A phenylalanine on a surface loop of methylmalonyl-CoA mutase, here from a bacterium of the Terrabacteria group, offered its ring as a gathering point for a 65-residue minibinder. Every structure and effect described here came from a computer prediction, and none from a measurement.

The target sequence, possibly a single domain of the enzyme: MNKRIKVVMAKLGLDIHWRGAVAVSRLLRDAGMEVVYLGNQFPEAIVSAAIQEGADVVGLSTLGGNHLTLGPKVVRLLRDQGMDDVMVLMGGVIPPDDFPALKKAGITEVFGPETTIEEIVNCIHDGIKLRESVS

The starting binder: GFSEEDIREFRRIMREYQRRMEELAREFGKDFNDPEFRRRSDALLEELQRRFDARPVLRRLFQAQ

In silico complex, binder last:
Amino acid sequence: MNKRIKVVMAKLGLDIHWRGAVAVSRLLRDAGMEVVYLGNQFPEAIVSAAIQEGADVVGLSTLGGNHLTLGPKVVRLLRDQGMDDVMVLMGGVIPPDDFPALKKAGITEVFGPETTIEEIVNCIHDGIKLRESVS
Amino acid sequence: GFSEEDIREFRRIMREYQRRMEELAREFGKDFNDPEFRRRSDALLEELQRRFDARPVLRRLFQAQ
Repeated sequence: MNKRIKVVMAKLGLDIHWRGAVAVSRLLRDAGMEVVYLGNQFPEAIVSAAIQEGADVVGLSTLGGNHLTLGPKVVRLLRDQGMDDVMVLMGGVIPPDDFPALKKAGITEVFGPETTIEEIVNCIHDGIKLRESVS
Repeated sequence: GFSEEDIREFRRIMREYQRRMEELAREFGKDFNDPEFRRRSDALLEELQRRFDARPVLRRLFQAQ
């Protein structure tokens, strides 16, 4: 019996793009994932929800510089709770120059505005497959 | 609804937060793992949260986004 991938989706800021957190949430559900959409939240509430839901993935949509704090703090708080294998994905208005530093801070992948939903779905499936193969 | 004045105040606070975070990132050369950068950036985010928690109309604007 295949357990459905559980995603917690949240944002911090104004998300006015067509591919905002709501749209991505719907498309991930269409791909067969269970998605809990939190809306605008601060990192502690995001991590609490991820624990409560048993999330495999936390997806973060950011705007206006929030990426410098939101993603890395969420990763740190998850690790403090022993949830080291939860994938943290980021999207939104994020300068490409910041992508490498975010990945070094523990963000699994950072997506730009031209990223397709298929790329996001494949990233999640590949990450889950890798996690299961080394456990 | 929200008044235009409340929306402008919400955006002013968000832009001020963004400016301060960008200044901090420049100060540390975007070294996100520096413990002092992490401490100070966490403090900025916590301040933002307290401002919205203390001002109900701004908290509602935050939730409506």

That ring was the target's Phe42, and the binder surrounded it with Leu45, Leu48, Gln49 and Phe52 from its second helix and Phe62 from its third. Elsewhere, the binder's Phe32 rested against the target's Leu68, Ala101 and Leu102, while the binder's Lys30 and Asp42 formed salt bridges with Asp98 and Arg76, respectively. Each candidate carried mutations made on the running best, initially this starting binder.

The first candidate had alanine in place of Phe10 and tyrosine in place of Leu45. Against the target, it was predicted to perform worse than the running best. Phe10 had only grazed the target's Leu14, whereas Leu45 had nestled among Phe42, Pro43 and Thr69. A bulky tyrosine may have crowded that spot, but no reliable pose emerged to show it.

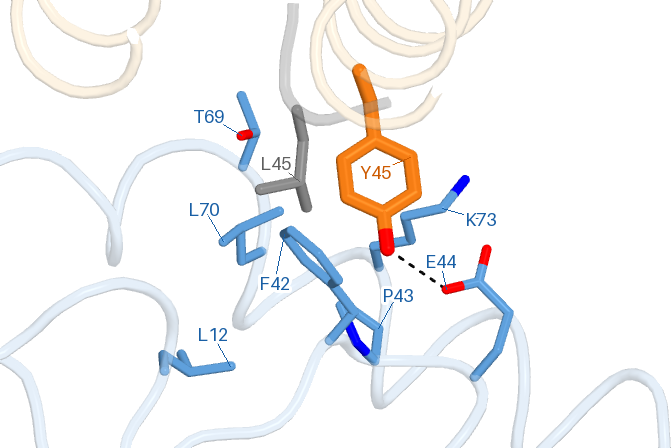
Tyrosine in place of Leu45 near the target's Phe42, Pro43 and Thr69, with the old side chain gray, the new one orange and target residues blue. Each close-up shows one of several predicted models, with close polar atoms joined by dashes; a bond that most other predictions lack is treated as absent in the text.

Next came methionine in place of Phe32 and glutamine in place of Phe62. Predicted affinity was far lower, and the complex could not be placed with confidence. Both rings had lain against nonpolar target side chains, Phe32 by Leu68 and Leu102, Phe62 by Leu12 and Phe42. Losing either broad, rigid surface could have been costly.

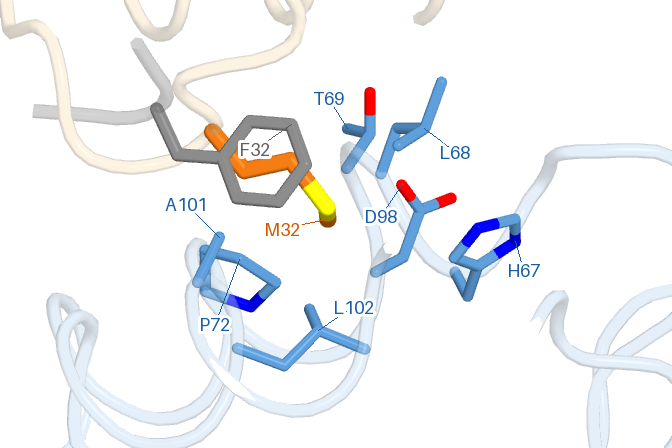
Methionine in place of Phe32, overlaid on the earlier pose, by the target's Leu68, Ala101 and Leu102.

With tyrosine in place of Phe37 and valine in place of Arg38, the predicted binding outlook was positive. Phe37 had scarcely reached the target's Leu68, but tyrosine, with its added hydroxyl, hydrogen-bonded to that residue's backbone. Valine kept contact with the target's Arg76 without setting one positive charge beside another. The binder's Phe32 also gained contact with Pro72 and Ala105. Either mutation could have helped, and both were carried forward.

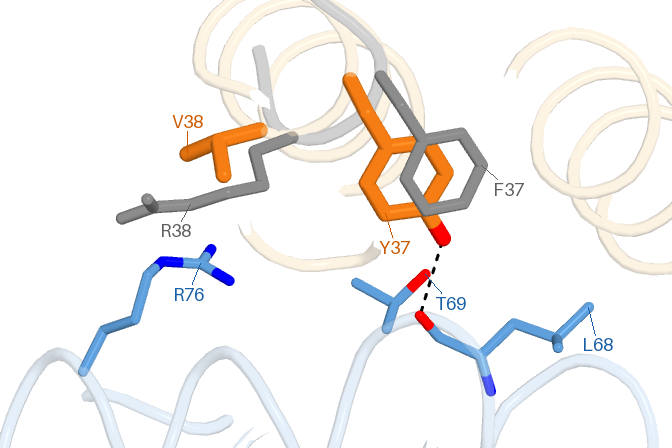
Tyrosine in place of Phe37 and valine in place of Arg38, with the target's Leu68, Thr69 and Arg76.

A form with asparagine in place of Phe62 and leucine in place of Gln65 was expected to bind far worse than the running best, and its pose was uncertain. Gln65 had made a backbone hydrogen bond to the target's Lys11, which leucine could in principle keep. Suspicion therefore fell more on the small, polar asparagine, a poor substitute for a ring against the target's Phe42.

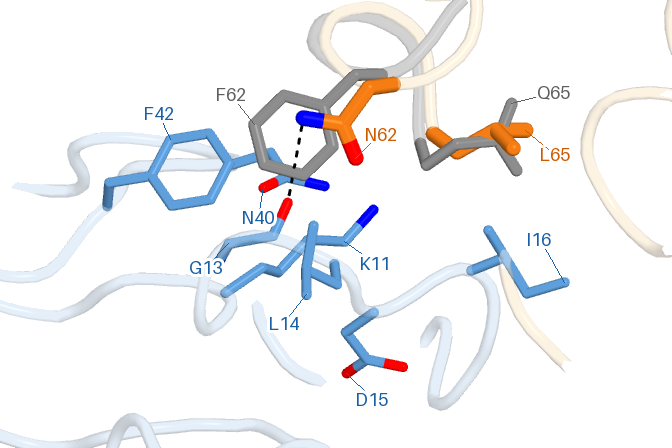
Asparagine in place of Phe62 and leucine in place of Gln65, near the target's Lys11, Asn40 and Phe42.

Alanine in place of Arg11, with tyrosine in place of Phe62, lowered the computed affinity. Arg11 had brushed the target's Leu14, and alanine made no lasting contact. Tyrosine stayed against the target's Phe42 and added hydrogen bonds to Asn40 and the Gly13 backbone, but lost Leu12. New hydrogen bonds must repay the cost of shedding water, and perhaps these did not, though the alanine may also have mattered.

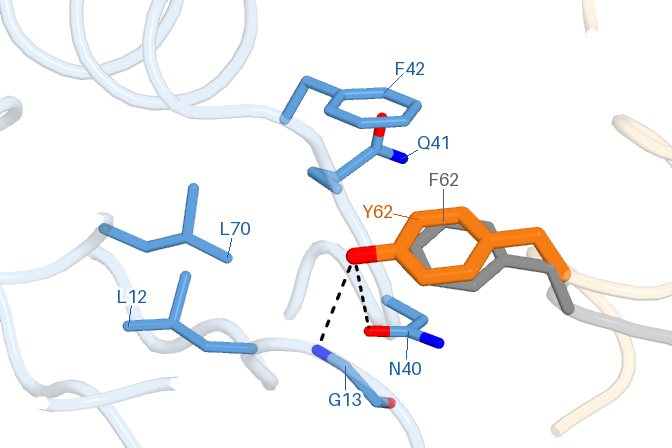
Tyrosine in place of Phe62, among the target's Leu12, Gly13, Asn40 and Phe42.

For glutamate in place of Phe10 and aspartate in place of Leu48, the modelled outlook was strongly negative. The original side chains had lain against the target's Leu14 and Phe42, respectively. No dependable pose remained, plausibly because charged groups, which prefer water, now faced greasy surfaces.

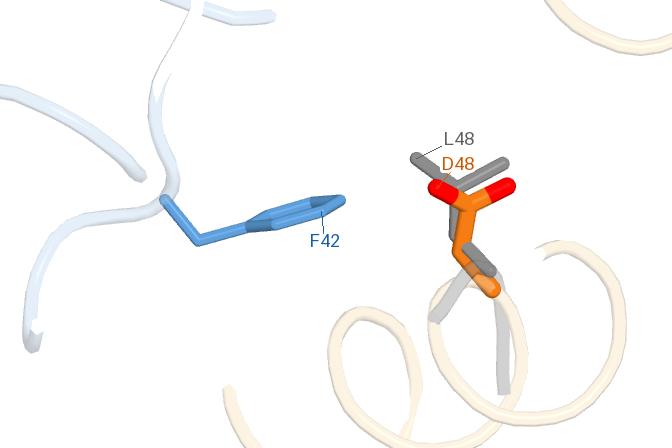
Aspartate in place of Leu48, overlaid on the earlier pose, beside the target's Phe42.

Tyrosine in place of Lys30, on its own, was predicted to perform worse than the running best. The lysine, on a binder loop, had paired with the target's Asp98, while tyrosine leaned on Leu68 instead. In this setting, the new packing apparently did not make up for the salt bridge.

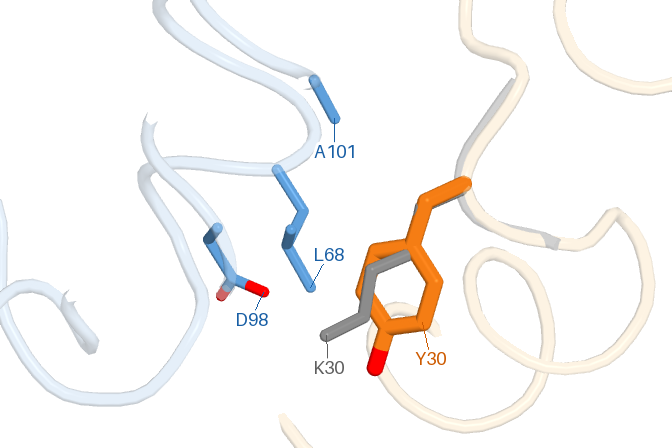
Tyrosine in place of Lys30, with the target's Leu68, Asp98 and Ala101.

Asparagine in place of Gln65 seemingly raised the affinity, as modelled. This terminal residue kept its backbone hydrogen bond to the target's Lys11, and the binder's Arg15 picked up contact with Leu14. Those small differences did not clearly explain why a shorter amide helped. The candidate became the running best.

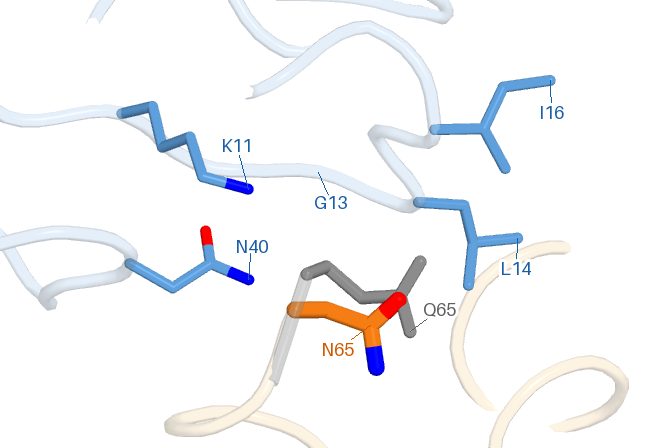
Asparagine in place of Gln65, near the target's Lys11, Gly13 and Leu14.

Arginine in place of Tyr17 and threonine in place of Asp42 gave a sharply negative binding forecast, with no trustworthy pose. Tyr17 had hydrogen-bonded to the target's Thr69, and Asp42 had touched Lys73 while pairing with Arg76. Removing an acid and adding a base probably suited this positively charged target helix badly.

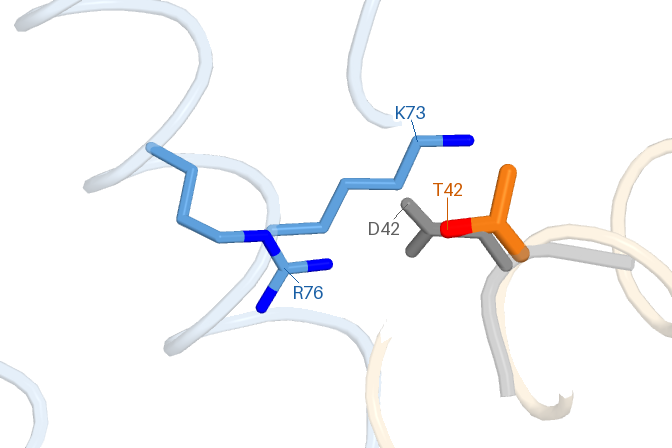
Threonine in place of Asp42, overlaid on the earlier pose, facing the target's Lys73 and Arg76.

With only phenylalanine in place of Tyr17, predicted performance was on a par with the running best. The hydrogen bond to the target's Thr69 disappeared, leaving the ring in faint contact with Leu12, Asn66 and Thr69. The binder's Glu22 and Asn65 gained contacts with Leu68 and Asp15, respectively. The hydroxyl looked dispensable, but the running best stayed as it was.

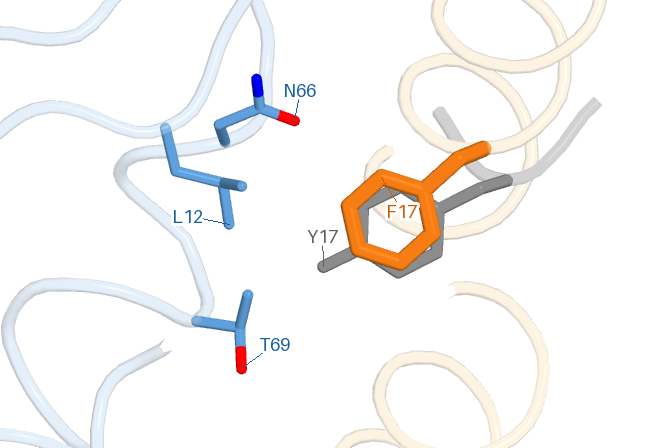
Phenylalanine in place of Tyr17, near the target's Leu12, Asn66 and Thr69.

For glutamate in place of Lys30 and isoleucine in place of Leu45, the computed affinity was much lower, and the binder found no convincing position. Leu45 had touched the target's Phe42 and Pro43, and isoleucine preserved its nonpolar character. Glutamate, however, reversed the charge that had paired with the target's Asp98, making repulsion a plausible cause.

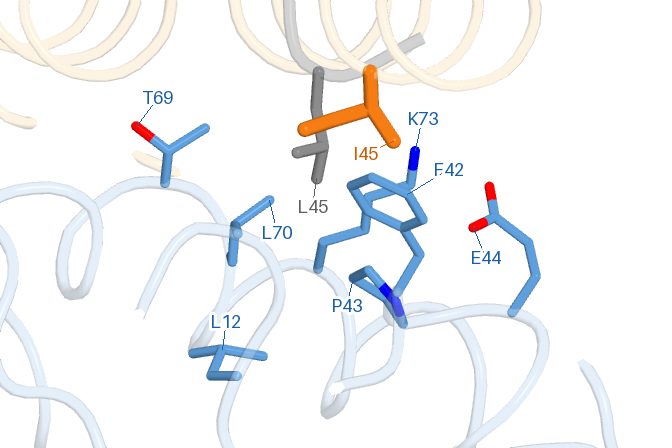
Isoleucine in place of Leu45, near the target's Phe42, Pro43 and Thr69.

Phenylalanine in place of Tyr17 returned alongside serine in place of Met21, and the predicted outlook was favorable. Methionine had pressed on the target's Thr69, whereas serine only skimmed Leu68 and Thr69. The phenylalanine, lacking tyrosine's hydrogen bond, now sat firmly against Asn66 and Thr69, and the binder's Leu45 reached Lys73. Since phenylalanine alone had been neutral, serine appeared to make the difference, perhaps by leaving the ring room to settle. Both mutations were kept.

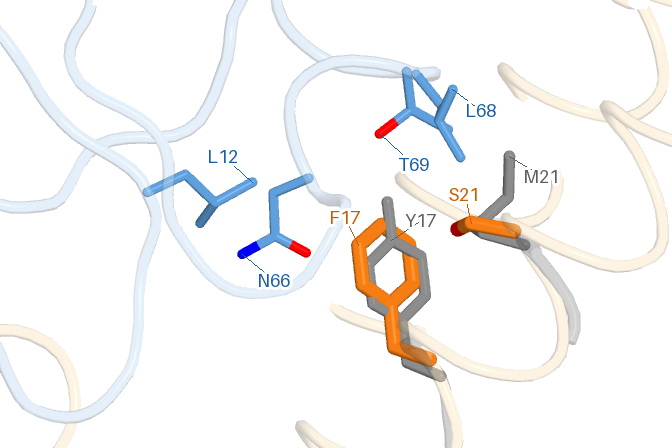
Phenylalanine in place of Tyr17 and serine in place of Met21, with the target's Asn66, Leu68 and Thr69.

A candidate with tyrosine in place of Lys30 and valine in place of Phe52 was predicted to perform about as well as the running best, and was not adopted. Tyrosine again traded the target's Asp98 for Leu68, and valine fell short of Phe42. New contacts from the binder's Met14 to Gly13 and Phe17 to Leu12 may have compensated. Evidently, neither the salt bridge nor this ring was indispensable.

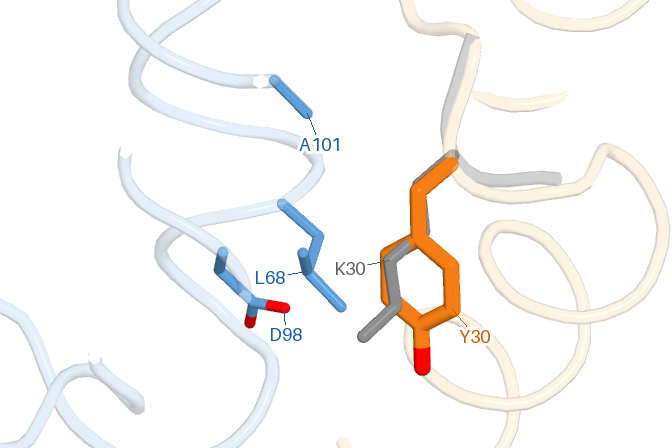
Tyrosine in place of Lys30, beside the target's Leu68 and Asp98.

Isoleucine in place of both Met14 and Leu45 left the modelled affinity roughly unchanged. Position 14 still touched the target's Leu14, while position 45 kept Phe42, Thr69 and Lys73 and exchanged Pro43 for Leu70. The binder's Ser21 gained a hydrogen bond to Thr69, but Phe17 shifted from Asn66 and Thr69 to Leu70. The running best stood. This tolerance of isoleucine pointed further toward glutamate at position 30 as the earlier problem.

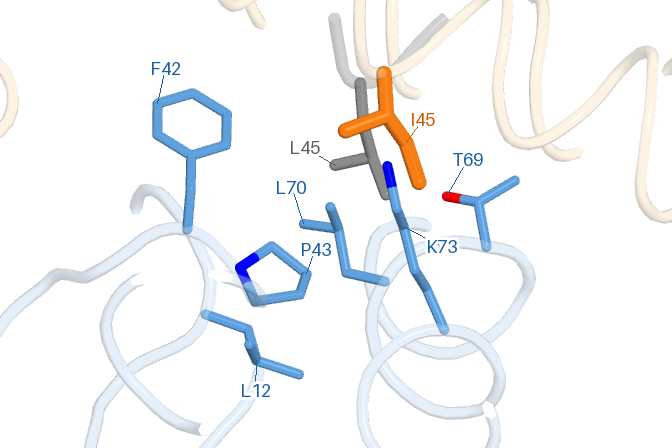
Isoleucine in place of Leu45, among the target's Phe42, Thr69, Leu70 and Lys73.

With valine in place of Ala25 and glutamate in place of Leu48, the computed binding outlook was very poor. The new side chains still touched the target's Leu68 and Phe42, respectively, but the binder's Phe17 lost Asn66 and Thr69, and Glu22 lost Leu68. The bulkier valine may have nudged the first helix away, or an acid may again have been unwelcome against the target's ring.

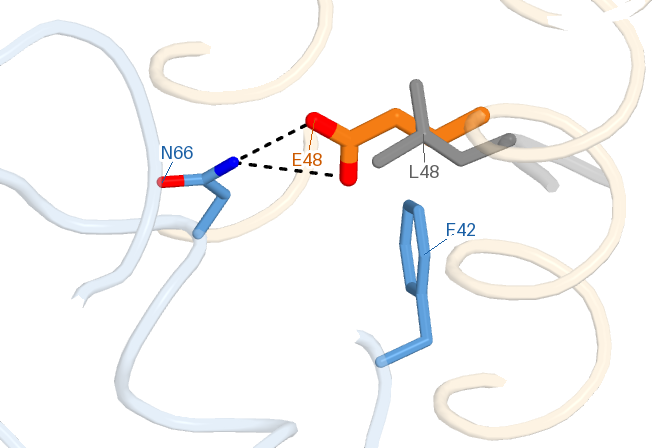
Glutamate in place of Leu48, with the target's Phe42 and Asn66.

The form with glutamate in place of both Arg11 and Gln49 was expected to bind worse than the running best. Position 11 gave up its light touch on the target's Leu14, and the binder's Phe17 lost Asn66. Position 49 still met Phe42, but now held a negative charge near the target's Glu44, a likely source of repulsion.

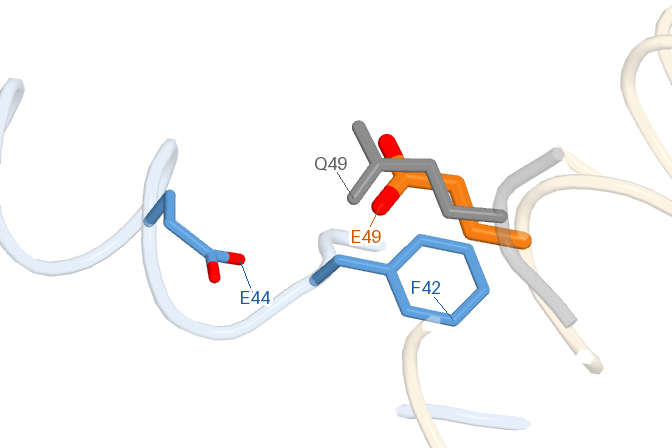
Glutamate in place of Gln49, near the target's Phe42 and Glu44.

Glutamate in place of Gln49 was then tried alone, and predicted affinity was lower. Contact with the target's Phe42 survived, and the acid again lay close to Glu44. Because glutamine and glutamate are nearly the same shape, charge was the probable reason, and this mutation could have accounted for the previous result.

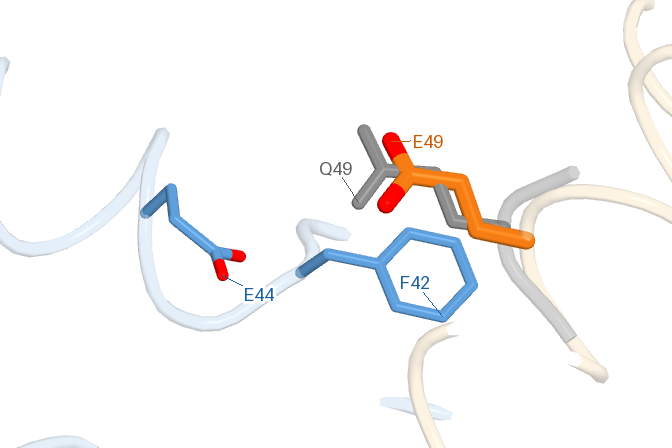
Glutamate in place of Gln49 as a single mutation, beside the target's Phe42 and Glu44.

For alanine in place of Ser21 and histidine in place of Asp42, the binding forecast was strongly unfavorable, and the pose was unresolved. Serine had made only glancing contact with the target's Leu68 and Thr69, but Asp42 had by now formed salt bridges with both Lys73 and Arg76. Histidine cannot replace that negative charge, making it the likelier cause, though it was never tested alone.

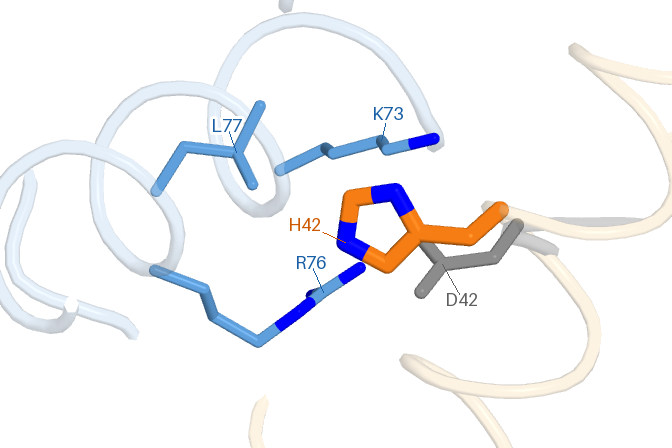
Histidine in place of Asp42, overlaid on the earlier pose, by the target's Lys73, Arg76 and Leu77.

The best design overall carried phenylalanine in place of Tyr17, serine in place of Met21, tyrosine in place of Phe37, valine in place of Arg38 and asparagine in place of Gln65. It was predicted to bind far better than the starting binder, with a confidently modelled interface.

Its sequence: GFSEEDIREFRRIMREFQRRSEELAREFGKDFNDPEYVRRSDALLEELQRRFDARPVLRRLFQAN

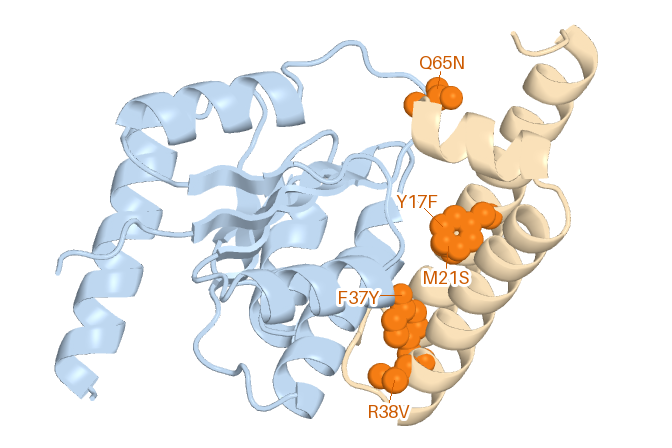
The final complex, with the target pale blue, the binder pale orange and side chains that differ from the start as orange spheres.

Around the target's Phe42, the predictions favored uncharged cover from the binder: leucine or isoleucine at 45, leucine at 48, glutamine at 49 and phenylalanine at 62, with position 52 apparently more forgiving. Along the target's Asn66 to Thr69, they favored phenylalanine at 17 with a small residue at 21, phenylalanine at 32 against Leu68, and tyrosine at 37 reaching the backbone. At the binder's tail, asparagine was preferred to glutamine.

For charge, the predictions favored aspartate at binder position 42 facing the target's Lys73 and Arg76, a neutral residue at 38, and, less strictly, lysine at 30 opposite Asp98. Much of this evidence came from paired mutations, with the acid at 49 the clearest isolated warning. The choices to avoid were acids at 30, 48 or 49, polar replacements for Phe62, and loss of the negative charge at 42.